The target is a bacterial antitoxin Xre/MbcA/ParS-like toxin-binding domain-containing protein.

Target sequence: MSALLTEAQRVHDARHLSDRLIAEATGAAPSTARDWLAGRSVPTGSRADRLIELVEITDRLARVMDPEYIPIWLSRPLEVLDDDKPIERLAQGDYRSVAQLIGEIEYGVT

Starting minibinder sequence: MSSSSSEAERELLLAYKQAIKRGEKALGEVYKAAQEYISRLPPEEADRAEEAVLEYIGEIWDEFEEAVERILEAALSLS

Predicted starting complex, target first:
Amino acid sequence: MSALLTEAQRVHDARHLSDRLIAEATGAAPSTARDWLAGRSVPTGSRADRLIELVEITDRLARVMDPEYIPIWLSRPLEVLDDDKPIERLAQGDYRSVAQLIGEIEYGVT
Amino acid sequence: MSSSSSEAERELLLAYKQAIKRGEKALGEVYKAAQEYISRLPPEEADRAEEAVLEYIGEIWDEFEEAVERILEAALSLS
Repeated sequence: MSALLTEAQRVHDARHLSDRLIAEATGAAPSTARDWLAGRSVPTGSRADRLIELVEITDRLARVMDPEYIPIWLSRPLEVLDDDKPIERLAQGDYRSVAQLIGEIEYGVT
Repeated sequence: MSSSSSEAERELLLAYKQAIKRGEKALGEVYKAAQEYISRLPPEEADRAEEAVLEYIGEIWDEFEEAVERILEAALSLS
């Protein structure tokens, strides 16, 4: 079993992301994300990179907000992201702008 | 007196932060329940339902957060 598939299952089960949101964050079709979660295929290339970034982002978010809110936050158009959704930025490979925003939340919470 | 006012302001800010956290929890629980129902729908219908649910929750959250912030600002500006 790929460690990456284990992490996808954790994002789904512990960070409350649906297969559709995992697909959106990685640029895959929902059926493809369902295949990953079922262990029928393994993400590669940019989709694997996006999934790794999604795992890290959702782990950081769980430290600063209620985990059940994470999918909502990822789906909100945010003014600080020029009205883009964080999940759209992740799909584009713009991990840095999302990570930077989380860092600002972490500072404000402490 | 300024130390008493400063403590009252700190308590108000803490109450604001707690209200925000409770709102996050409440909306997260509604989304989770909706997600369980949506997972039973045909794929195209499920996609549309989830997108709509997330959009509505986000709109409600934006209005709630703004209202709480306006209340906080009004209280502080009157002090």

All structures and outcomes described here are computed predictions, and none comes from an experiment.

The first variant, E50W, is predicted to bind more weakly than the parent sequence, which at this stage is the starting design. E50, on the binder's second helix, hydrogen bonds to target S18 and lies against target R20, forming a salt bridge with it. Tryptophan is bulky and uncharged, so it cannot replace that ion pair. The variant has no reliable modelled pose, leaving its new contacts unknown.

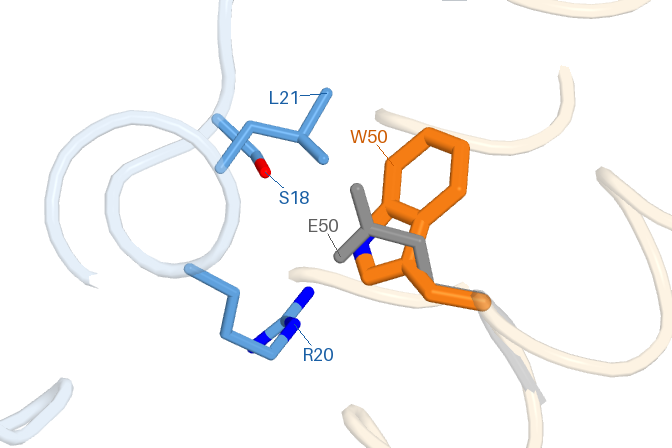
E50W, laid onto the parent's pose near target S18, R20 and L21, with the old side chain gray, the new one orange and target residues blue. These views use one predicted model apiece and draw its polar contacts as dashes; the text goes by what most predictions agree on, which may be fewer bonds.

With G28R/E50Q, predicted binding is weaker. G28, on the binder's first helix, only grazes target E68, Y69 and I72, and arginine puts a long side chain where there was none. Glutamine keeps the shape of binder E50 but gives up its charge. The complex cannot be placed with confidence, and either crowding or the missing salt bridge could be responsible.

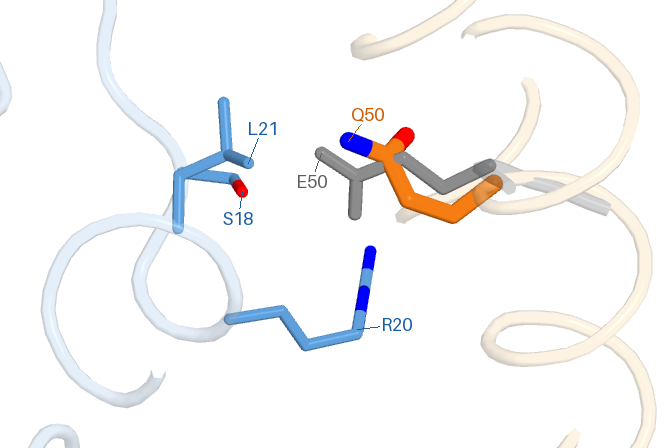
E50Q, laid onto the parent's pose beside target S18, R20 and L21.

E29D/E50F is predicted to bind more weakly and yields no dependable pose. Binder E29 lies near the like charge of target E68, and aspartate shortens the side chain while keeping it negative. Phenylalanine at binder position 50 can supply neither the hydrogen bond to target S18 nor the salt bridge to R20.

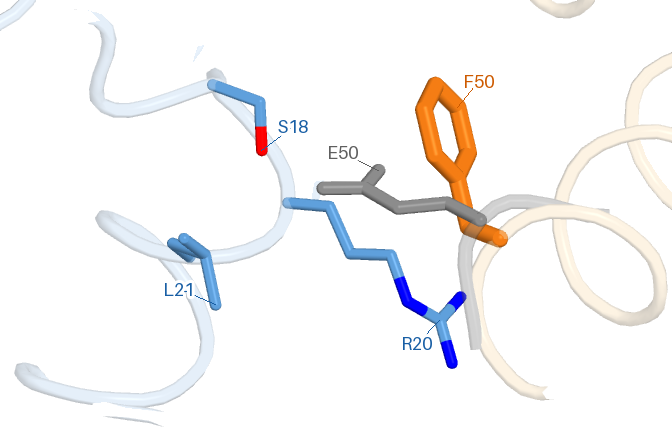
E50F with target S18, R20 and L21.

E50F alone also gives weaker predicted binding, again without a trustworthy pose. This isolates one change from the preceding pair and shows that it is enough to cause a loss. The likely lesson is that target S18 and R20 need a polar, negatively charged partner, for which a nonpolar ring is no substitute.

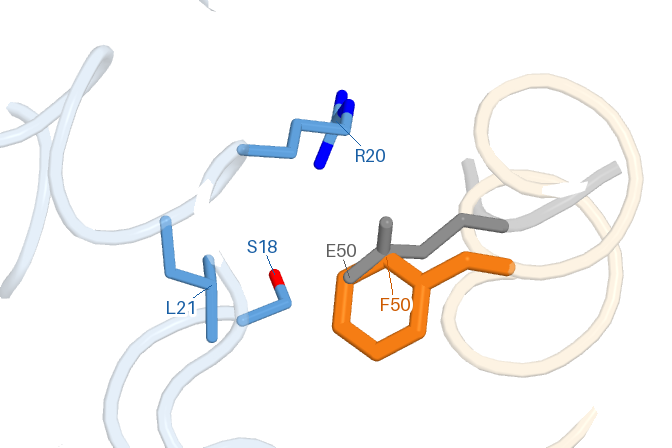
The single change E50F near target S18, R20 and L21.

For E29S/L54S, predicted binding is weaker. Serine at binder position 29 removes the charge near target E68. L54, on the binder's second helix, rests against target L21, I72 and S75, and a small polar serine would leave much of that largely nonpolar patch uncovered. This is a plausible cause, although no reliable pose emerges and the changes are not separated.

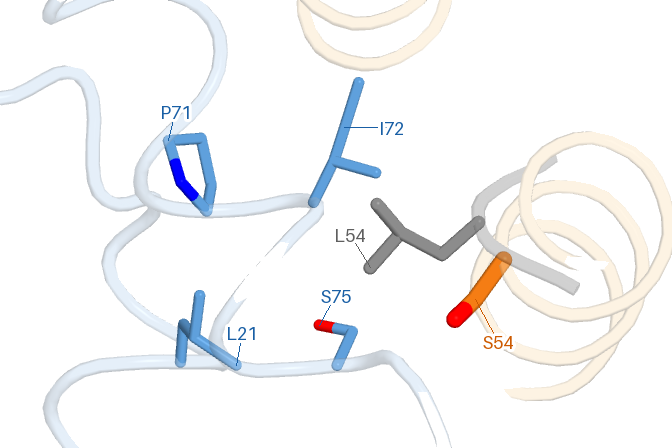
L54S among target L21, P71, I72 and S75.

E24Y/L54I is predicted to bind more weakly. Binder E24, on the first helix, lies against target Y69, and tyrosine brings a larger ring to that spot. Isoleucine keeps binder position 54 hydrophobic but branches closer to the backbone, so it may fit differently against target L21 and I72. With the pose uncertain, neither change can be singled out.

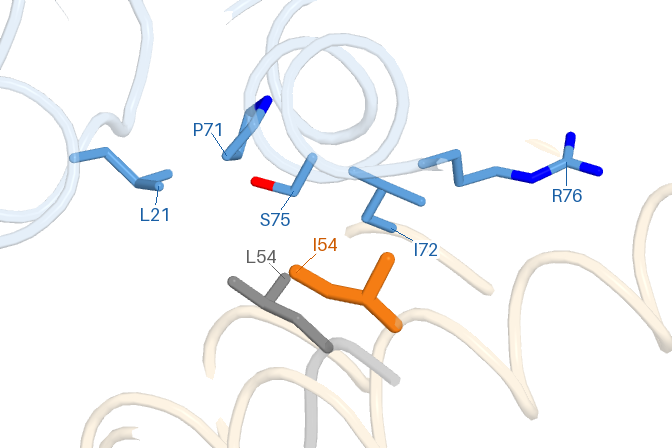
L54I with target L21, P71, I72, S75 and R76.

Predicted binding is weaker for K32Q/A46D. Both binder positions are peripheral: K32 brushes target H16 and E68, and A46 brushes target R20. Losing a positive charge near E68 might cost some attraction, while an aspartate near R20 would seem favorable. There is no convincing pose, and the parent's light contacts do not explain the result.

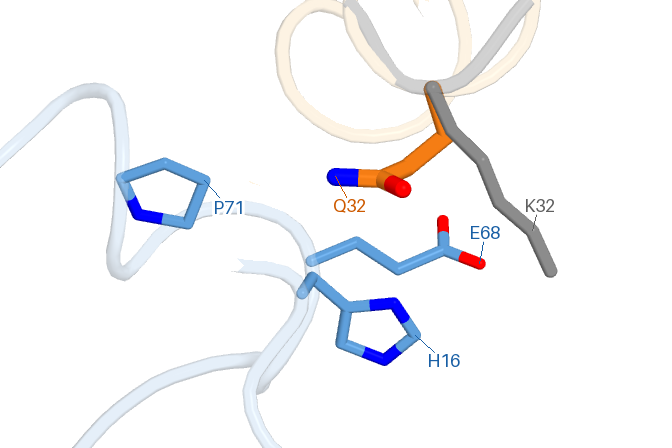
K32Q near target H16, E68 and P71.

E24Q/Y31F leaves predicted binding about the same. Binder Q24 keeps the contact with target Y69, adds one with M65 and hydrogen bonds to the backbone of D66. On the same binder helix, F31 lies against target P71 and I72 as tyrosine did, suggesting that the hydroxyl is dispensable. Meanwhile, binder W61 loses its hydrogen bond to target Y69 and its packing against R76. Gains and losses may cancel, and the parent sequence is kept.

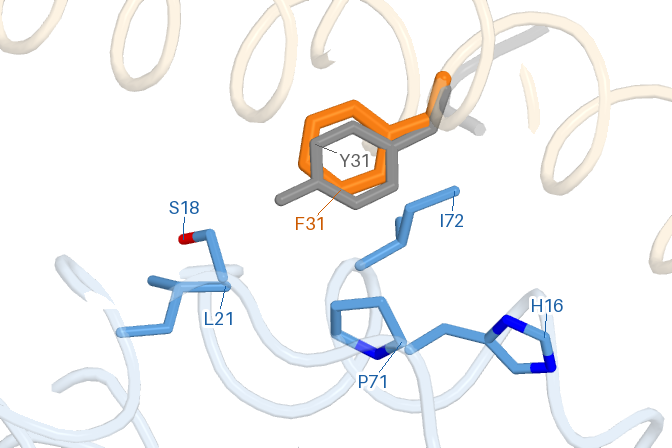
Y31F with target H16, S18, L21, P71 and I72.

Y31M/L54K is predicted to bind more weakly, with no well-defined pose. Methionine replaces the binder's ring over target P71 and I72 with a flexible chain, and lysine brings a charge to the patch that binder L54 covered. Both changes disturb packing around target I72, so either could contribute.

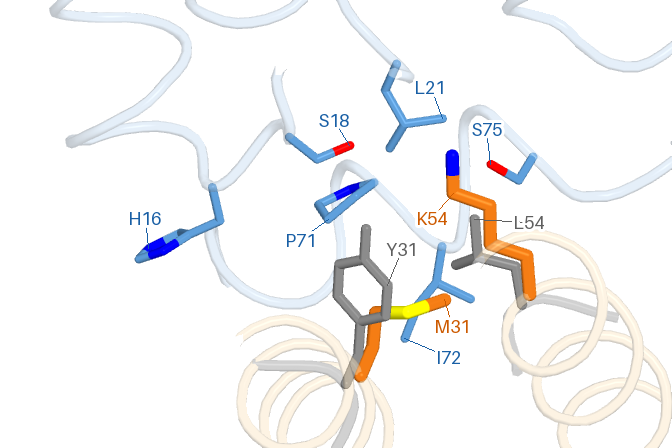
Y31M and L54K, laid onto the parent's pose with target H16, S18, L21, P71, I72 and S75.

With I38M/D62H, predicted binding is essentially unchanged. Binder I38 only skimmed target R20, and binder D62 formed a salt bridge with target R76; neither replacement holds a steady contact. Elsewhere, binder D47 trades its salt bridge to target R20 for one to R34, binder K32 settles against target E68, and binder W61 loses its hydrogen bond to target Y69. The D62 bridge appears expendable in this setting, and the parent sequence stays.

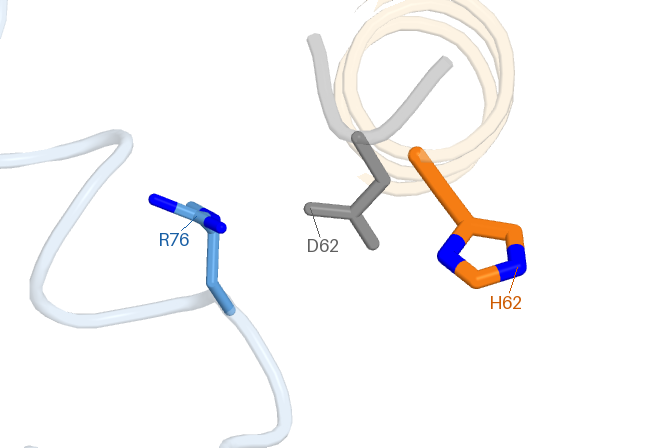
D62H beside target R76.

P43G/W61S is predicted to bind much more tightly. Binder position 43, at the start of the second helix, has no steady target contact as either proline or glycine. Further along that helix, S61 keeps the hydrogen bond to target Y69 and the contact with R76, but no longer packs against Y69 as tryptophan did. Binder L27 now meets Y69, while binder D47 loses its salt bridge to target R20.

A smaller residue at 61 may let the helices seat more comfortably, and glycine may alter the backbone at 43. The contacts alone do not account for so large a gain, and neither change is isolated. Both enter the parent sequence.

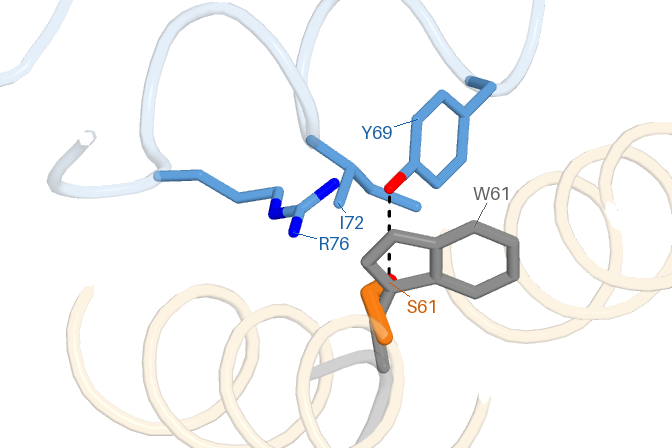
W61S with target Y69, I72 and R76.

L54Q, made on this new parent, gives far weaker predicted binding and no reliable pose. As a single change, it shows how much depends on the binder leucine that covers target L21, I72 and S75. Glutamine is similar in size, but its amide probably pays a price for leaving water to face a mostly nonpolar surface.

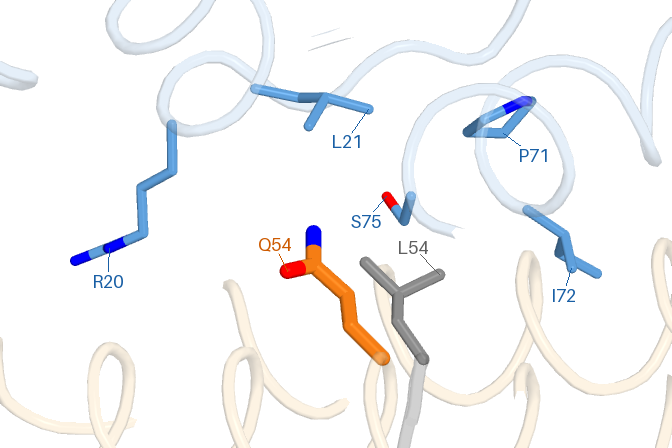
L54Q among target R20, L21, P71, I72 and S75.

Predicted binding is stronger with G58V. One helical turn beyond binder L54, glycine made only glancing contact with target R76, whereas valine packs against both S75 and R76. It probably fills an empty space and extends the neighboring hydrophobic contact. Other contacts shift too: binder K32 gains target H16, and binder D47 leaves target R20 for P30 and a salt bridge with R34. Binder L27 and S61 lose their packing against target Y69 and R76, respectively. G58V is carried forward.

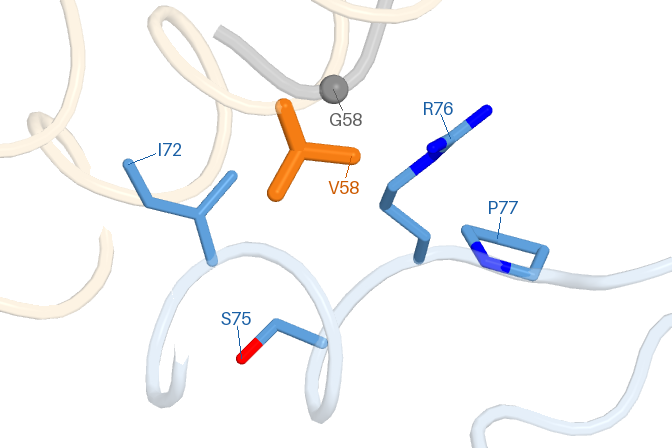
G58V with target I72, S75, R76 and P77.

L27W/L54K is predicted to bind much more weakly. Binder L27 lightly touched target I72, and the new tryptophan packs against Y69. Binder K54, however, only skims target L21, E24 and S75 and has lost I72. The binder's recently gained contacts with target H16, P30 and R34 also disappear. Given the L54Q result, the loss of leucine is the likelier cause, although the tryptophan's own effect is unknown.

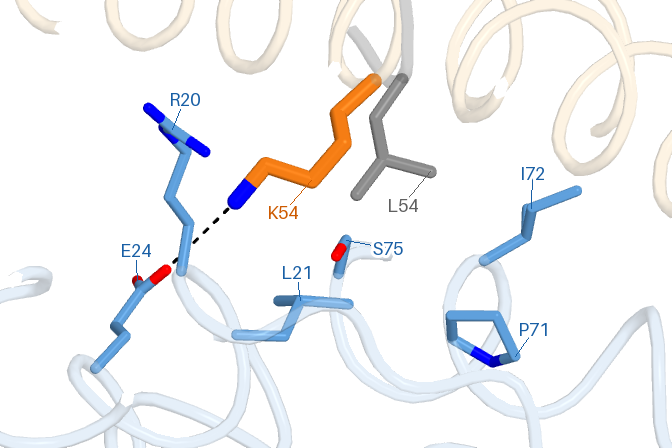
L54K near target R20, L21, E24, P71, I72 and S75.

E24Q/D62Q makes little difference to predicted binding. Binder Q24 lies against target Y69 just as glutamate did. Binder Q62 gives up the salt bridge to target R76 and only brushes R76 and P77, while binder S61 gains a hydrogen bond to R76. That bond and the remaining bridge from binder E65 may compensate. Neither change is adopted.

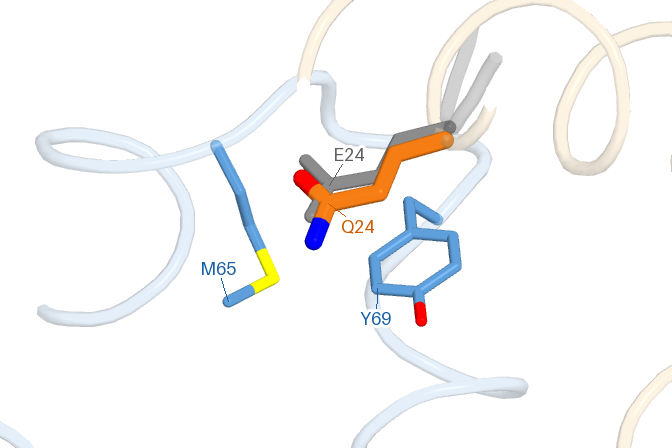
E24Q beside target M65 and Y69.

Y37E/E65D is predicted to bind more tightly. Position 37, on the binder's first helix, makes no steady target contact before or after the change. On the second helix, D65 keeps the salt bridge to target R76 with a shorter side chain. Aspartate might lose less freedom on forming that pair, or E37 might act indirectly, but the unchanged contacts do not settle the matter. Both changes join the parent sequence.

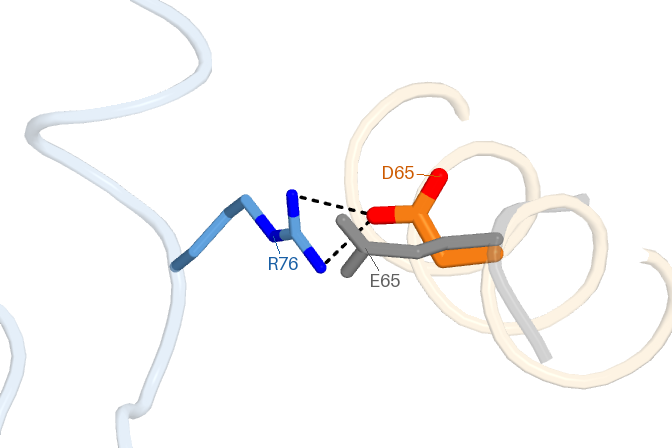
E65D with target R76.

For E24Q/Q35M, predicted binding stays about level. Binder Q24 again preserves the contact with target Y69. Binder Q35, which by now only grazes target H16, L17 and S18, becomes a methionine that grazes S18 alone. Binder D47 regains contact with target R20, and binder E50 loses its packing against target S18. These small exchanges bring no clear benefit, so the parent sequence is retained.

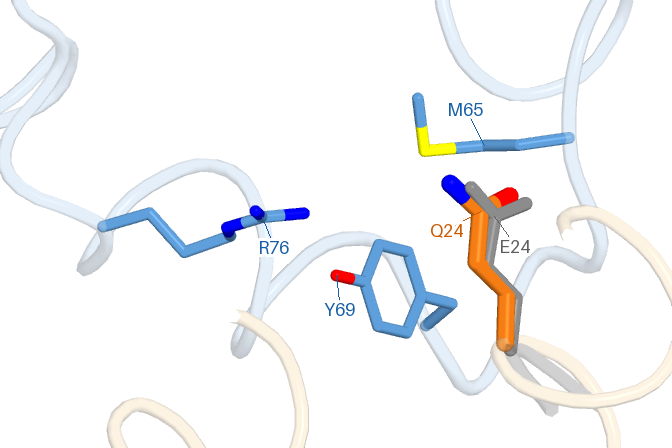
E24Q with target M65, Y69 and R76.

E29K is predicted to bind about as tightly as the parent sequence. Reversing the binder's charge removes a possible repulsion from target E68, but the lysine hardly reaches E68 and forms no salt bridge. Charges at an exposed edge are screened by water, which may be why the reversal matters so little. The change is not kept.

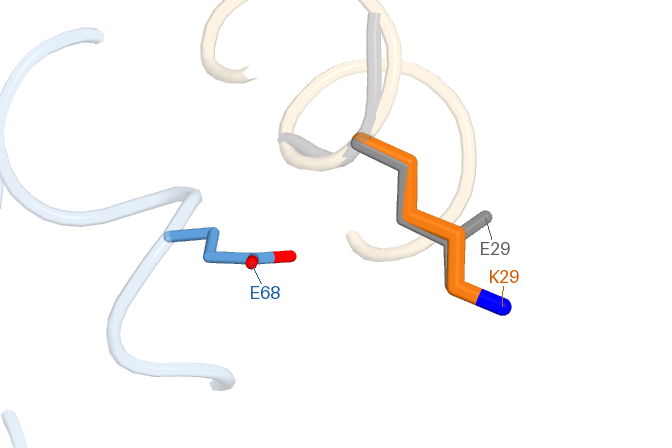
E29K near target E68.

With E50N/S61Y, predicted binding is far weaker. Binder N50, shorter and neutral, loses the salt bridge to target R20 and the hydrogen bond to S18, which it now scarcely touches. Binder Y61 packs against target R76 but drops the hydrogen bond to Y69. Binder D65 also loses its bridge to R76, and binder D47 ends up near the like charge of target D19. The result fits both the earlier losses at position 50 and a possible cost of bulk at 61, without separating them.

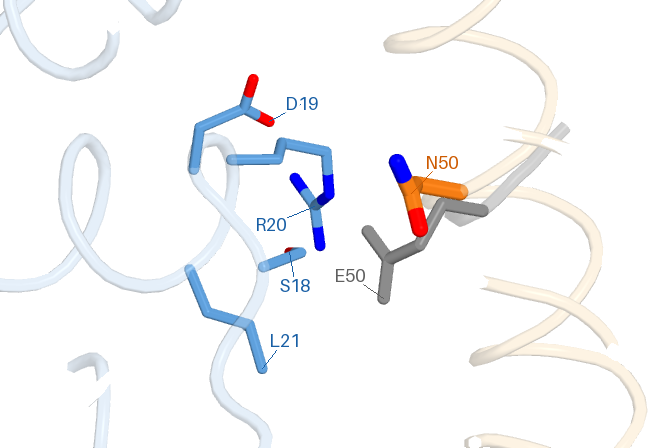
E50N with target S18, D19, R20 and L21.

The best design overall carries Y37E/P43G/G58V/W61S/E65D. It is predicted to bind much more tightly than the starting design, and its interface is modelled with confidence.

Final sequence: MSSSSSEAERELLLAYKQAIKRGEKALGEVYKAAQEEISRLPGEEADRAEEAVLEYIVEISDEFDEAVERILEAALSLS

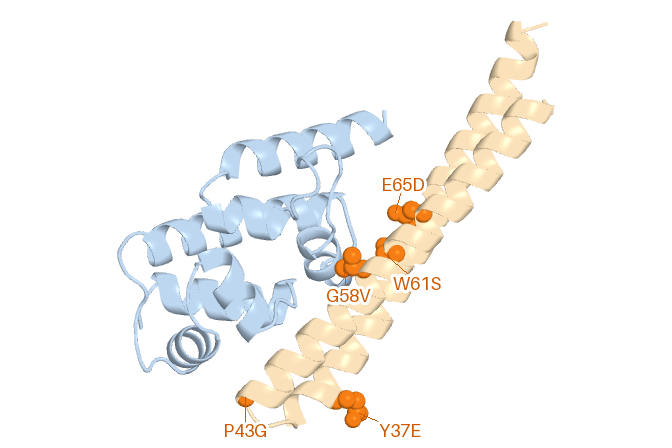
The final complex, with the target pale blue, the binder pale orange and side chains that differ from the start shown as orange spheres.

The predictions favor a binder with a hydrophobic center and acidic residues on either side. At the center, binder L54 covers target L21, I72 and S75, supported by binder I57 against I72 and an aromatic ring at binder position 31 against P71 and I72. A compact nonpolar side chain, valine, at binder position 58 extends this packing to target S75 and R76.

On one side, the predictions favor glutamate at binder position 50 for target S18 and R20, with binder D47 pairing with target R34 nearby. On the other, they favor an acid at binder position 65 for target R76 and a small hydrogen-bonding residue at 61 for target Y69, although D65 and S61 each arrived with a second change. Binder positions 29 and 62 appear more forgiving, and 24 accepts glutamine. The changes to avoid are those that remove the negative charge at binder position 50 or put a polar or charged side chain in place of binder L54.